Engineer: The target is a chitin-binding type-3 domain-containing protein from Brevibacterium, possibly just one domain of it.

Its sequence: MIDTELERRKTLATAGQKLDTIVREVLTAEGVEQGEEWESGKSYPKSWTVTRDGITYTSQIPNNVWPPGDTNDPQTGRWWKPETTDEAAEENIWAEWVDVVVGEVWEYEGDDYKVLQAHTTQPGWEPPNAPALWEKVK

The starting minibinder, 90 residues long: SSITIDGITIVTDENGEMKVIVEVNGKEIEIDIDNAEEVVDELSEEEQDELIEKIQKVILNNPGNDDLQEYLQYLQILLSAIILLRKRKQ

Modelled complex:
Amino acid sequence: MIDTELERRKTLATAGQKLDTIVREVLTAEGVEQGEEWESGKSYPKSWTVTRDGITYTSQIPNNVWPPGDTNDPQTGRWWKPETTDEAAEENIWAEWVDVVVGEVWEYEGDDYKVLQAHTTQPGWEPPNAPALWEKVK
Amino acid sequence: SSITIDGITIVTDENGEMKVIVEVNGKEIEIDIDNAEEVVDELSEEEQDELIEKIQKVILNNPGNDDLQEYLQYLQILLSAIILLRKRKQ
Repeated sequence: MIDTELERRKTLATAGQKLDTIVREVLTAEGVEQGEEWESGKSYPKSWTVTRDGITYTSQIPNNVWPPGDTNDPQTGRWWKPETTDEAAEENIWAEWVDVVVGEVWEYEGDDYKVLQAHTTQPGWEPPNAPALWEKVK
Repeated sequence: SSITIDGITIVTDENGEMKVIVEVNGKEIEIDIDNAEEVVDELSEEEQDELIEKIQKVILNNPGNDDLQEYLQYLQILLSAIILLRKRKQ
């Protein structure tokens, strides 16, 4: 029996990517370039870069309508990866949007976790929530 | 079937097609991806702001909720479409 909900999620993902292509075309037609100041009221495609308050961010999702950086609602800034995130990860303290490789041990909320699969960290994939990617070692 | 999330109702028909029912400026509007251009064209700029804000709040208030994932994904796509359509009216 085919799972109708799974088919809807695949259809929505395709529609989202089609809209993301249109978002990119609109920005290009408006003369917006990579790394320009983020503007409220615009949608940005995945991998597009903007600047806000002197920090460069890269969109981690398609159809990104959220403000980058720290806001009154910290959830809104999580879909933009700041250029400076890699510096915070030099001590192997888990952070969003950093590359990790198999065998590394990272600290999250006082516990140590070993990387099982190489990936880029992201919101929702914290080590306790991602047992396919992380193994608790303590 | 239908579900109400933070004041927005999403109706799903037997084929899985979704539409959003939301109150804007005291009137109930019905919007989906297919009719979004017509709906946005009939709304004032202030009404468009209210619609956008209401959809944004639903998405922001339910991060990572797996039970709601398909509804939140639909709202994200719809929100982006509304924002693009609004800019074209400038």

Where do they meet?

Analyst: Every structure here, and every gain, loss or neutral effect, is a computational estimate rather than a measurement. Binder helix 3 lies between a helical target surface, including R8, L12, L19 and V26, and target loops carrying K42, S43, N63 and V65. Binder helix 2 rests against target W66. Each round edits the best design so far, the parent sequence.

Engineer: Does I83F leave binding unchanged?

Analyst: No, predicted binding goes up sharply, and the edit is kept. On binder helix 3, I83 touches target K42 and V65. Phenylalanine retains both and reaches G41, so its broad ring probably covers this loop surface better.

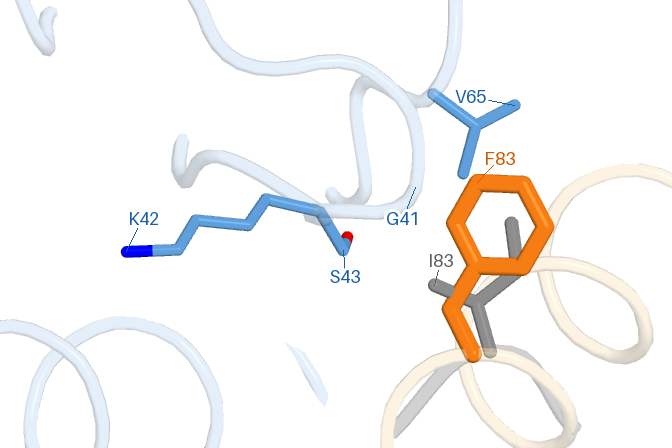
I83F beside target G41, K42 and V65, with the old side chain gray, the new one orange and target residues blue. Here and below, any dashes link polar atoms that lie close in one sampled model; the text counts only contacts that most of the models share.

Engineer: Is the variant with Q56K and K87Y a poorer binder than the parent sequence?

Analyst: No, it is predicted to bind better, and both edits carry forward. Binder residue 56 stays against target W66. K87 pairs with target E30 but sits near the like-charged K42; tyrosine gives up the salt bridge, removes that repulsion and lies against target V26, E30 and K42. Binder I59 also gains target W79. Neither edit can be credited alone.

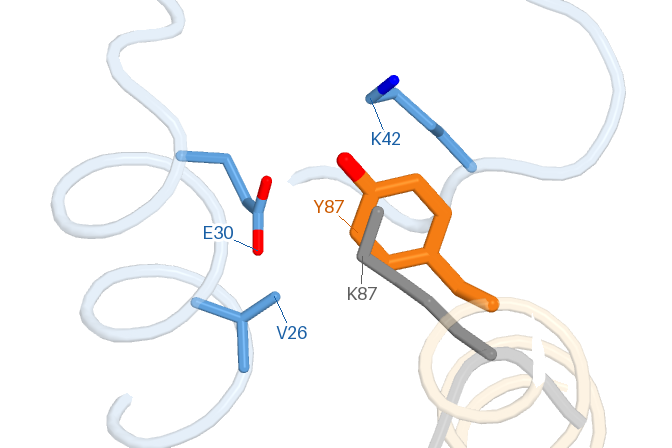
K87Y with target V26, E30 and K42.

Engineer: Claim: Y74R with F83W makes a better binder. Agree or disagree?

Analyst: Disagree; predicted binding is far worse. In the parent sequence, Y74 touches target L12 and F83 covers the target loops. The variant cannot be placed reliably, so contacts cannot show which edit is responsible.

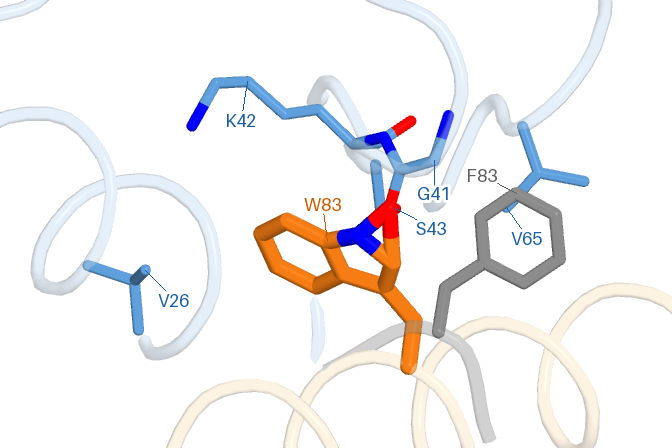
F83W with target V26, G41, K42 and V65.

Engineer: What consequence does F83Q have for binding?

Analyst: Modelled binding becomes much weaker. Glutamine still touches target G41 and V65, but trades packing against K42 for a hydrogen bond to its backbone. That bond apparently cannot replace the ring's nonpolar surface.

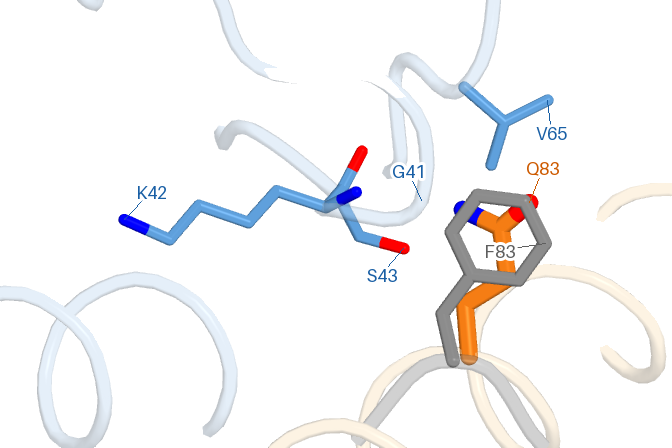
F83Q with target G41, K42, S43 and V65.

Engineer: Would S80L be preferred over the parent sequence?

Analyst: No, the parent sequence is predicted to bind far better. Binder S80 hydrogen-bonds to target S43 and N63. The variant has no dependable bound structure, but a leucine side chain cannot make those bonds and may be too bulky.

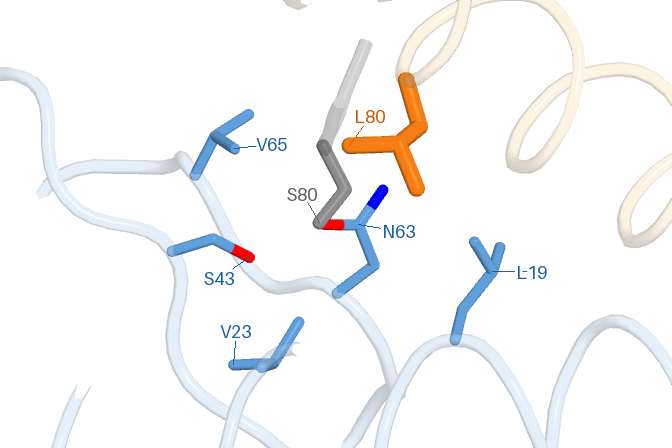
S80L among target L19, S43, N63 and V65.

Engineer: Does I59L leave binding unchanged?

Analyst: No, computed binding goes down. On binder helix 2, I59 touches target W66 and W79, while leucine keeps only W66. Binder I77 gains target A15, evidently without making up the loss.

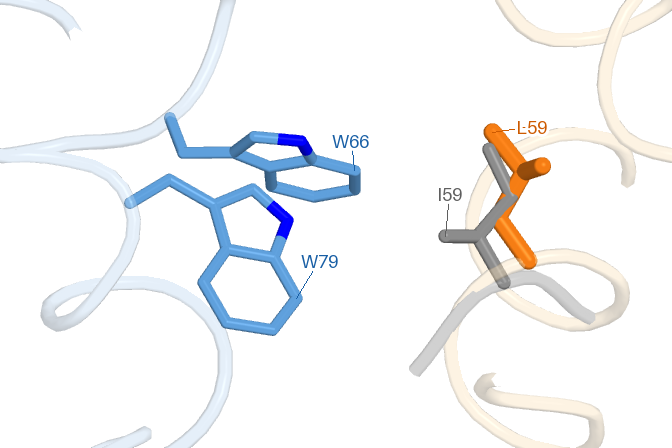
I59L beside target W66 and W79.

Engineer: Is the R88Y variant a poorer binder?

Analyst: No, it is predicted to be about equivalent, so R88 stays. The arginine has no consistent partner, while tyrosine reaches target V26. An added contact does not necessarily improve a design.

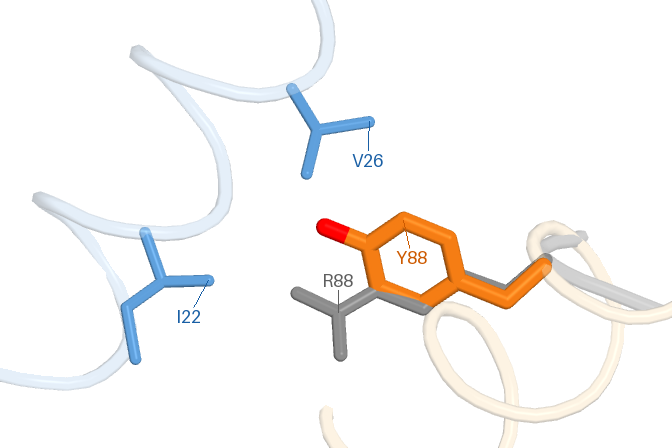
R88Y near target I22 and V26.

Engineer: Claim: E70S improves on the parent sequence. Agree or disagree?

Analyst: Agree, it is predicted to bind better, and it joins the parent sequence. Binder E70 forms a salt bridge with target R8 but lies near the negative E5. Serine hydrogen-bonds to E5 through side chain and backbone, and rests against R8. Binder M18 now meets R8 too, and binder D66 gains a salt bridge and backbone hydrogen bond with target R9. Removing the repulsion plausibly lets this region settle.

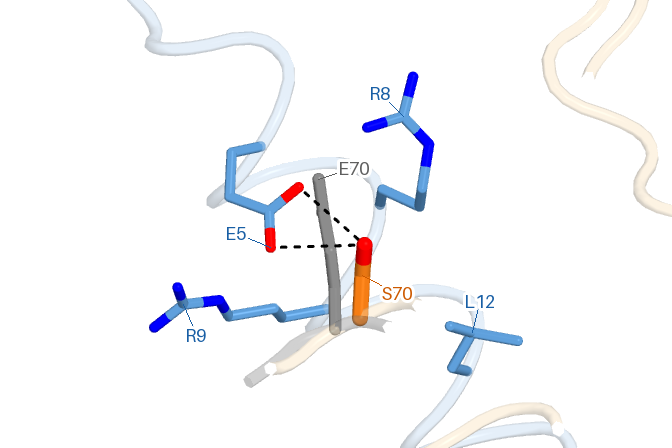
E70S with target E5, R8 and R9.

Engineer: What does I77W do to binding?

Analyst: Predicted binding becomes much weaker. Binder I77 sits against target L12, A15 and G16. Tryptophan exchanges G16 for L19, and binder D66 loses its salt bridge to target R9. The large ring may disturb how the helices lie together.

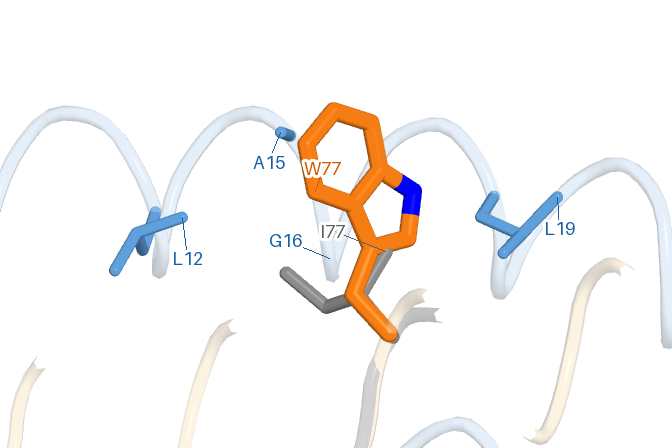
I77W against target L12, A15, G16 and L19.

Engineer: Would Q76M be preferred for engaging the target?

Analyst: No, the parent sequence is expected to bind better. Binder Q76 hydrogen-bonds to target W66 and the N63 backbone. Methionine substitutes packing against W66 and W79, while binder L60 gains target W79 and binder I77 loses target A15. The polar bonds seem worth more than the added packing.

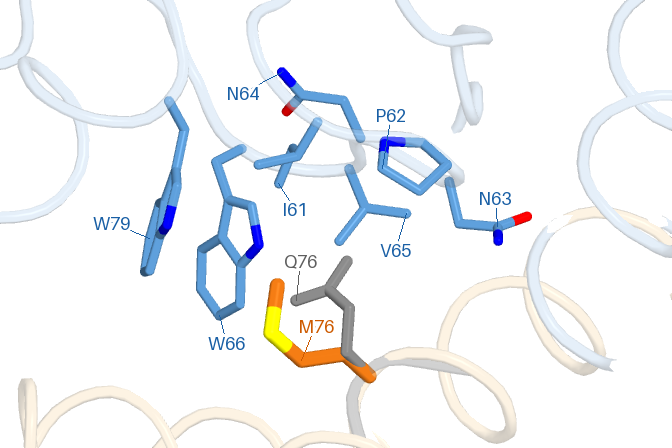
Q76M with target N63, W66 and W79.

Engineer: Do L60F and L84F together leave binding unchanged?

Analyst: No, modelled binding falls steeply. Binder residue 60 leaves target W66 for Q75 and T76, with a backbone hydrogen bond to R78. Binder residue 84 keeps target V26 but swaps L19 and V23 for I22, and binder I77 loses target A15. Either ring, or both, could be responsible.

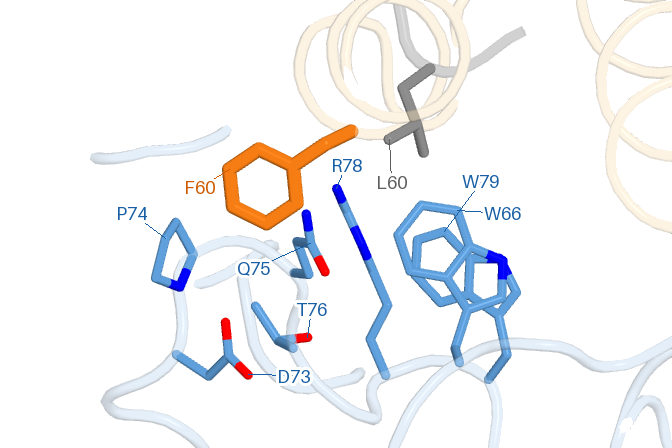
L60F with target W66, Q75, T76 and R78.

Engineer: Is the variant with D66N and Y87L a poorer binder?

Analyst: Yes, it is predicted to be poorer. Binder N66 keeps the backbone hydrogen bond to target R9 but lacks the charge for a salt bridge. L87 only grazes target V26, E30 and K42, losing tyrosine's hydrogen bond to K42. Target W79 also passes from binder I59 to L60. The two edits' effects cannot be separated.

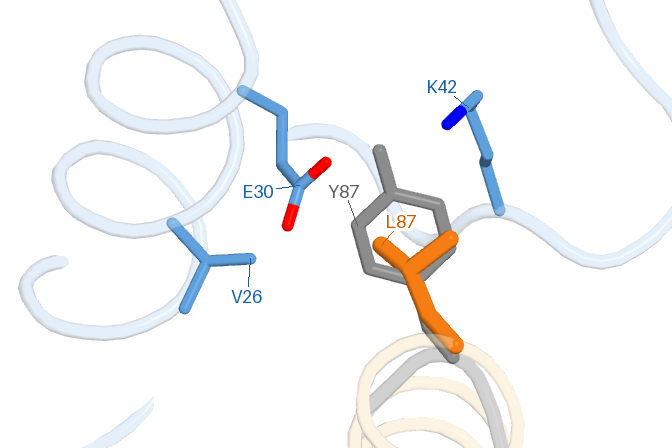
Y87L with target V26, E30 and K42.

Engineer: Claim: L60Q makes a better binder. Agree or disagree?

Analyst: Disagree; predicted binding is about equal, so L60 stays. Glutamine preserves the contact with target W66 and adds a backbone hydrogen bond to target Q75, suggesting this position tolerates polarity.

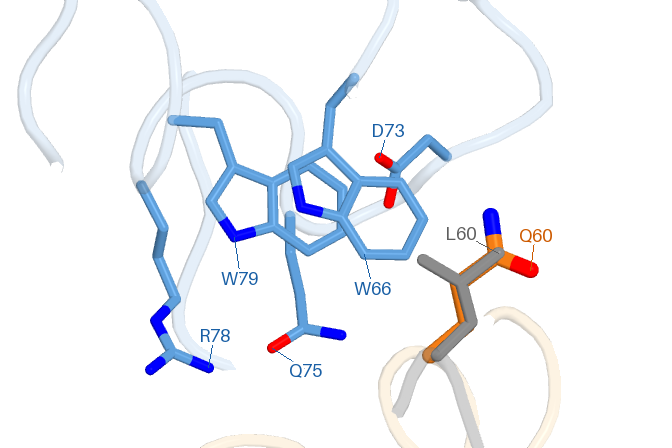
L60Q near target W66, Q75 and W79.

Engineer: What consequence does I77N have?

Analyst: Essentially none for predicted binding, and I77 stays. Asparagine replaces packing against target L12, A15 and G16 with a hydrogen bond to the L12 backbone. Binder K56 also bonds to the target V65 backbone, and binder S80 touches target L19. These gains may offset the lost packing.

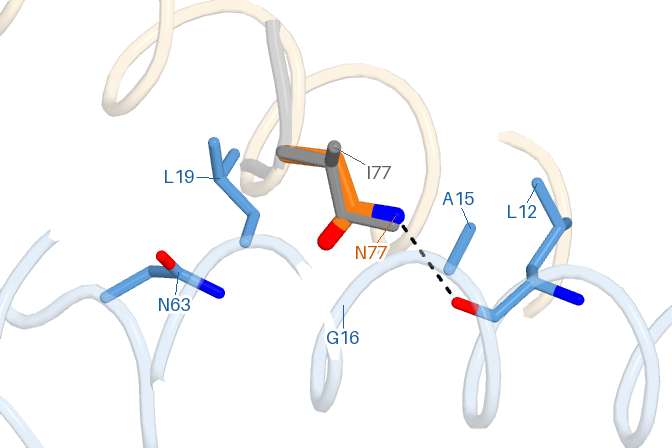
I77N beside target L12, A15 and G16.

Engineer: Would Q76I be preferred over the parent sequence?

Analyst: No, the parent sequence is predicted to bind far better. No trustworthy placement emerges for the variant. Like methionine, isoleucine lacks the amide that bonds to target N63 and W66, and its branching near the backbone may add a poor fit.

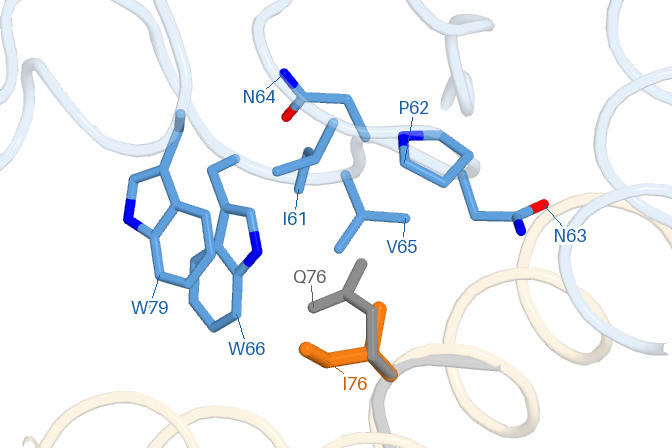
Q76I laid onto the parent sequence's pose, with target N63, W66 and W79.

Engineer: Does L79N leave binding unchanged?

Analyst: No, computed binding drops sharply. Binder L79 rests against target V65, which asparagine hardly reaches. Binder I59 yields target W79 to binder L60, and binder I77 loses target A15. A shorter, polar group seems ill suited to covering valine.

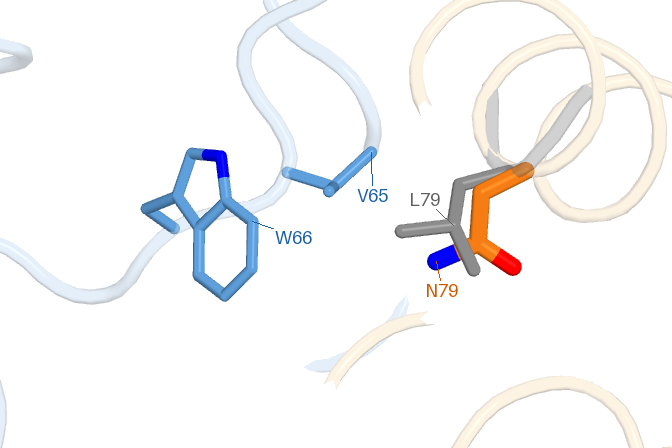
L79N beside target V65 and W66.

Engineer: Is the Q69L variant a poorer binder?

Analyst: Yes, it is predicted to be far poorer. Both side chains touch target R9, and binder L60 gains target W79. The contacts do not explain this result.

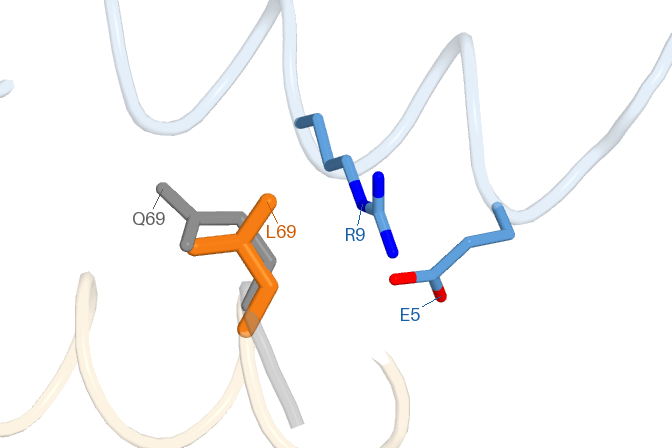
Q69L near target E5 and R9.

Engineer: Claim: I59V improves binding. Agree or disagree?

Analyst: Disagree; modelled binding is worse. Valine keeps target W66 but loses W79, as leucine does, although binder L79 gains W66. Spanning both tryptophans seems to take isoleucine's particular length and branching.

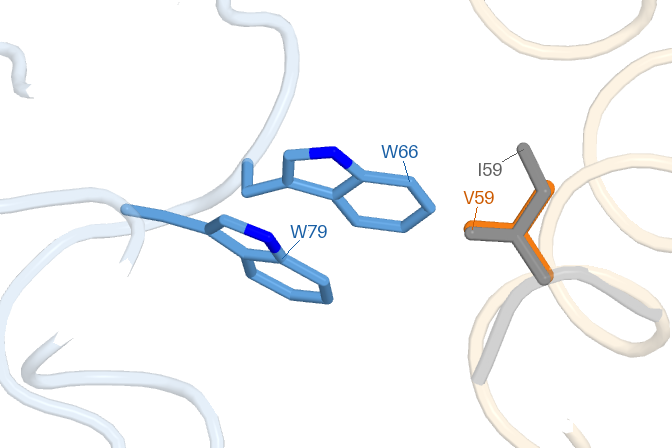
I59V beside target W66 and W79.

Engineer: What does I77V do to binding?

Analyst: Predicted binding becomes weaker. Valine loses isoleucine's packing and only brushes target G16 and L19, while binder D66 loses its salt bridge to target R9. It probably falls short without the compensating hydrogen bond that asparagine offers.

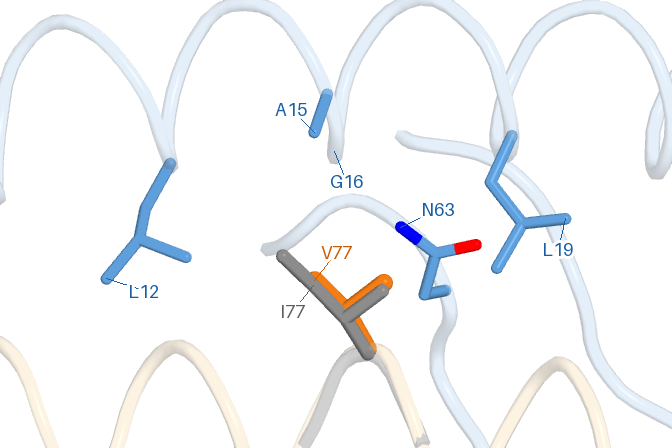
I77V with target L12, A15, G16 and L19.

Engineer: Which design comes out best overall?

Analyst: The one carrying Q56K, E70S, I83F and K87Y. It is predicted to bind far better than the start, with a confidently modelled interface.

Its sequence: SSITIDGITIVTDENGEMKVIVEVNGKEIEIDIDNAEEVVDELSEEEQDELIEKIKKVILNNPGNDDLQSYLQYLQILLSAIFLLRYRKQ

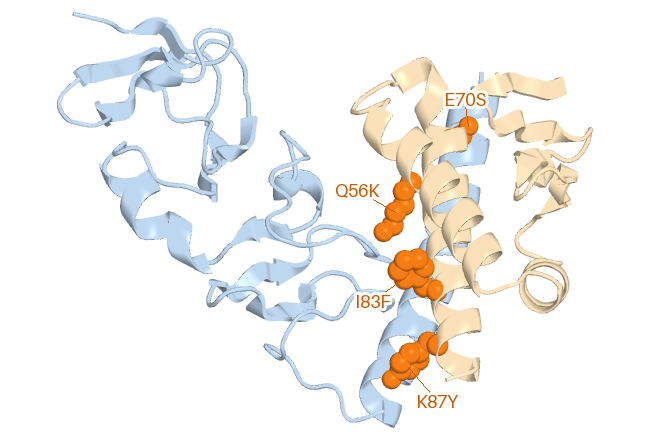
The final complex, with the target pale blue, the binder pale orange and side chains that differ from the start as orange spheres.

Engineer: What does this target want from a binder?

Analyst: The predictions favor closely fitted packing around a polar center. On binder helix 3, that center is Q76, bonding to target N63 and W66, and the small S80, bonding to target S43 and N63. Around it they favor L79 against target V65, phenylalanine at 83 over the target loops, and isoleucine at 59 spanning target W66 and W79. Near target E5, neutral serine at binder 70 beats glutamate.

The favored design also sets binder D66 against target R9, L84 against target L19, V23 and V26, and Y87 against target E30 and K42, though these positions change only in paired edits. Binder 77 accepts isoleucine or asparagine, 60 tolerates glutamine, and 88 tolerates tyrosine.

The predictions argue against nonpolar replacements at binder 69, 76 and 80, polar amides at 79 and 83, leucine or valine at 59, and tryptophan or valine at 77.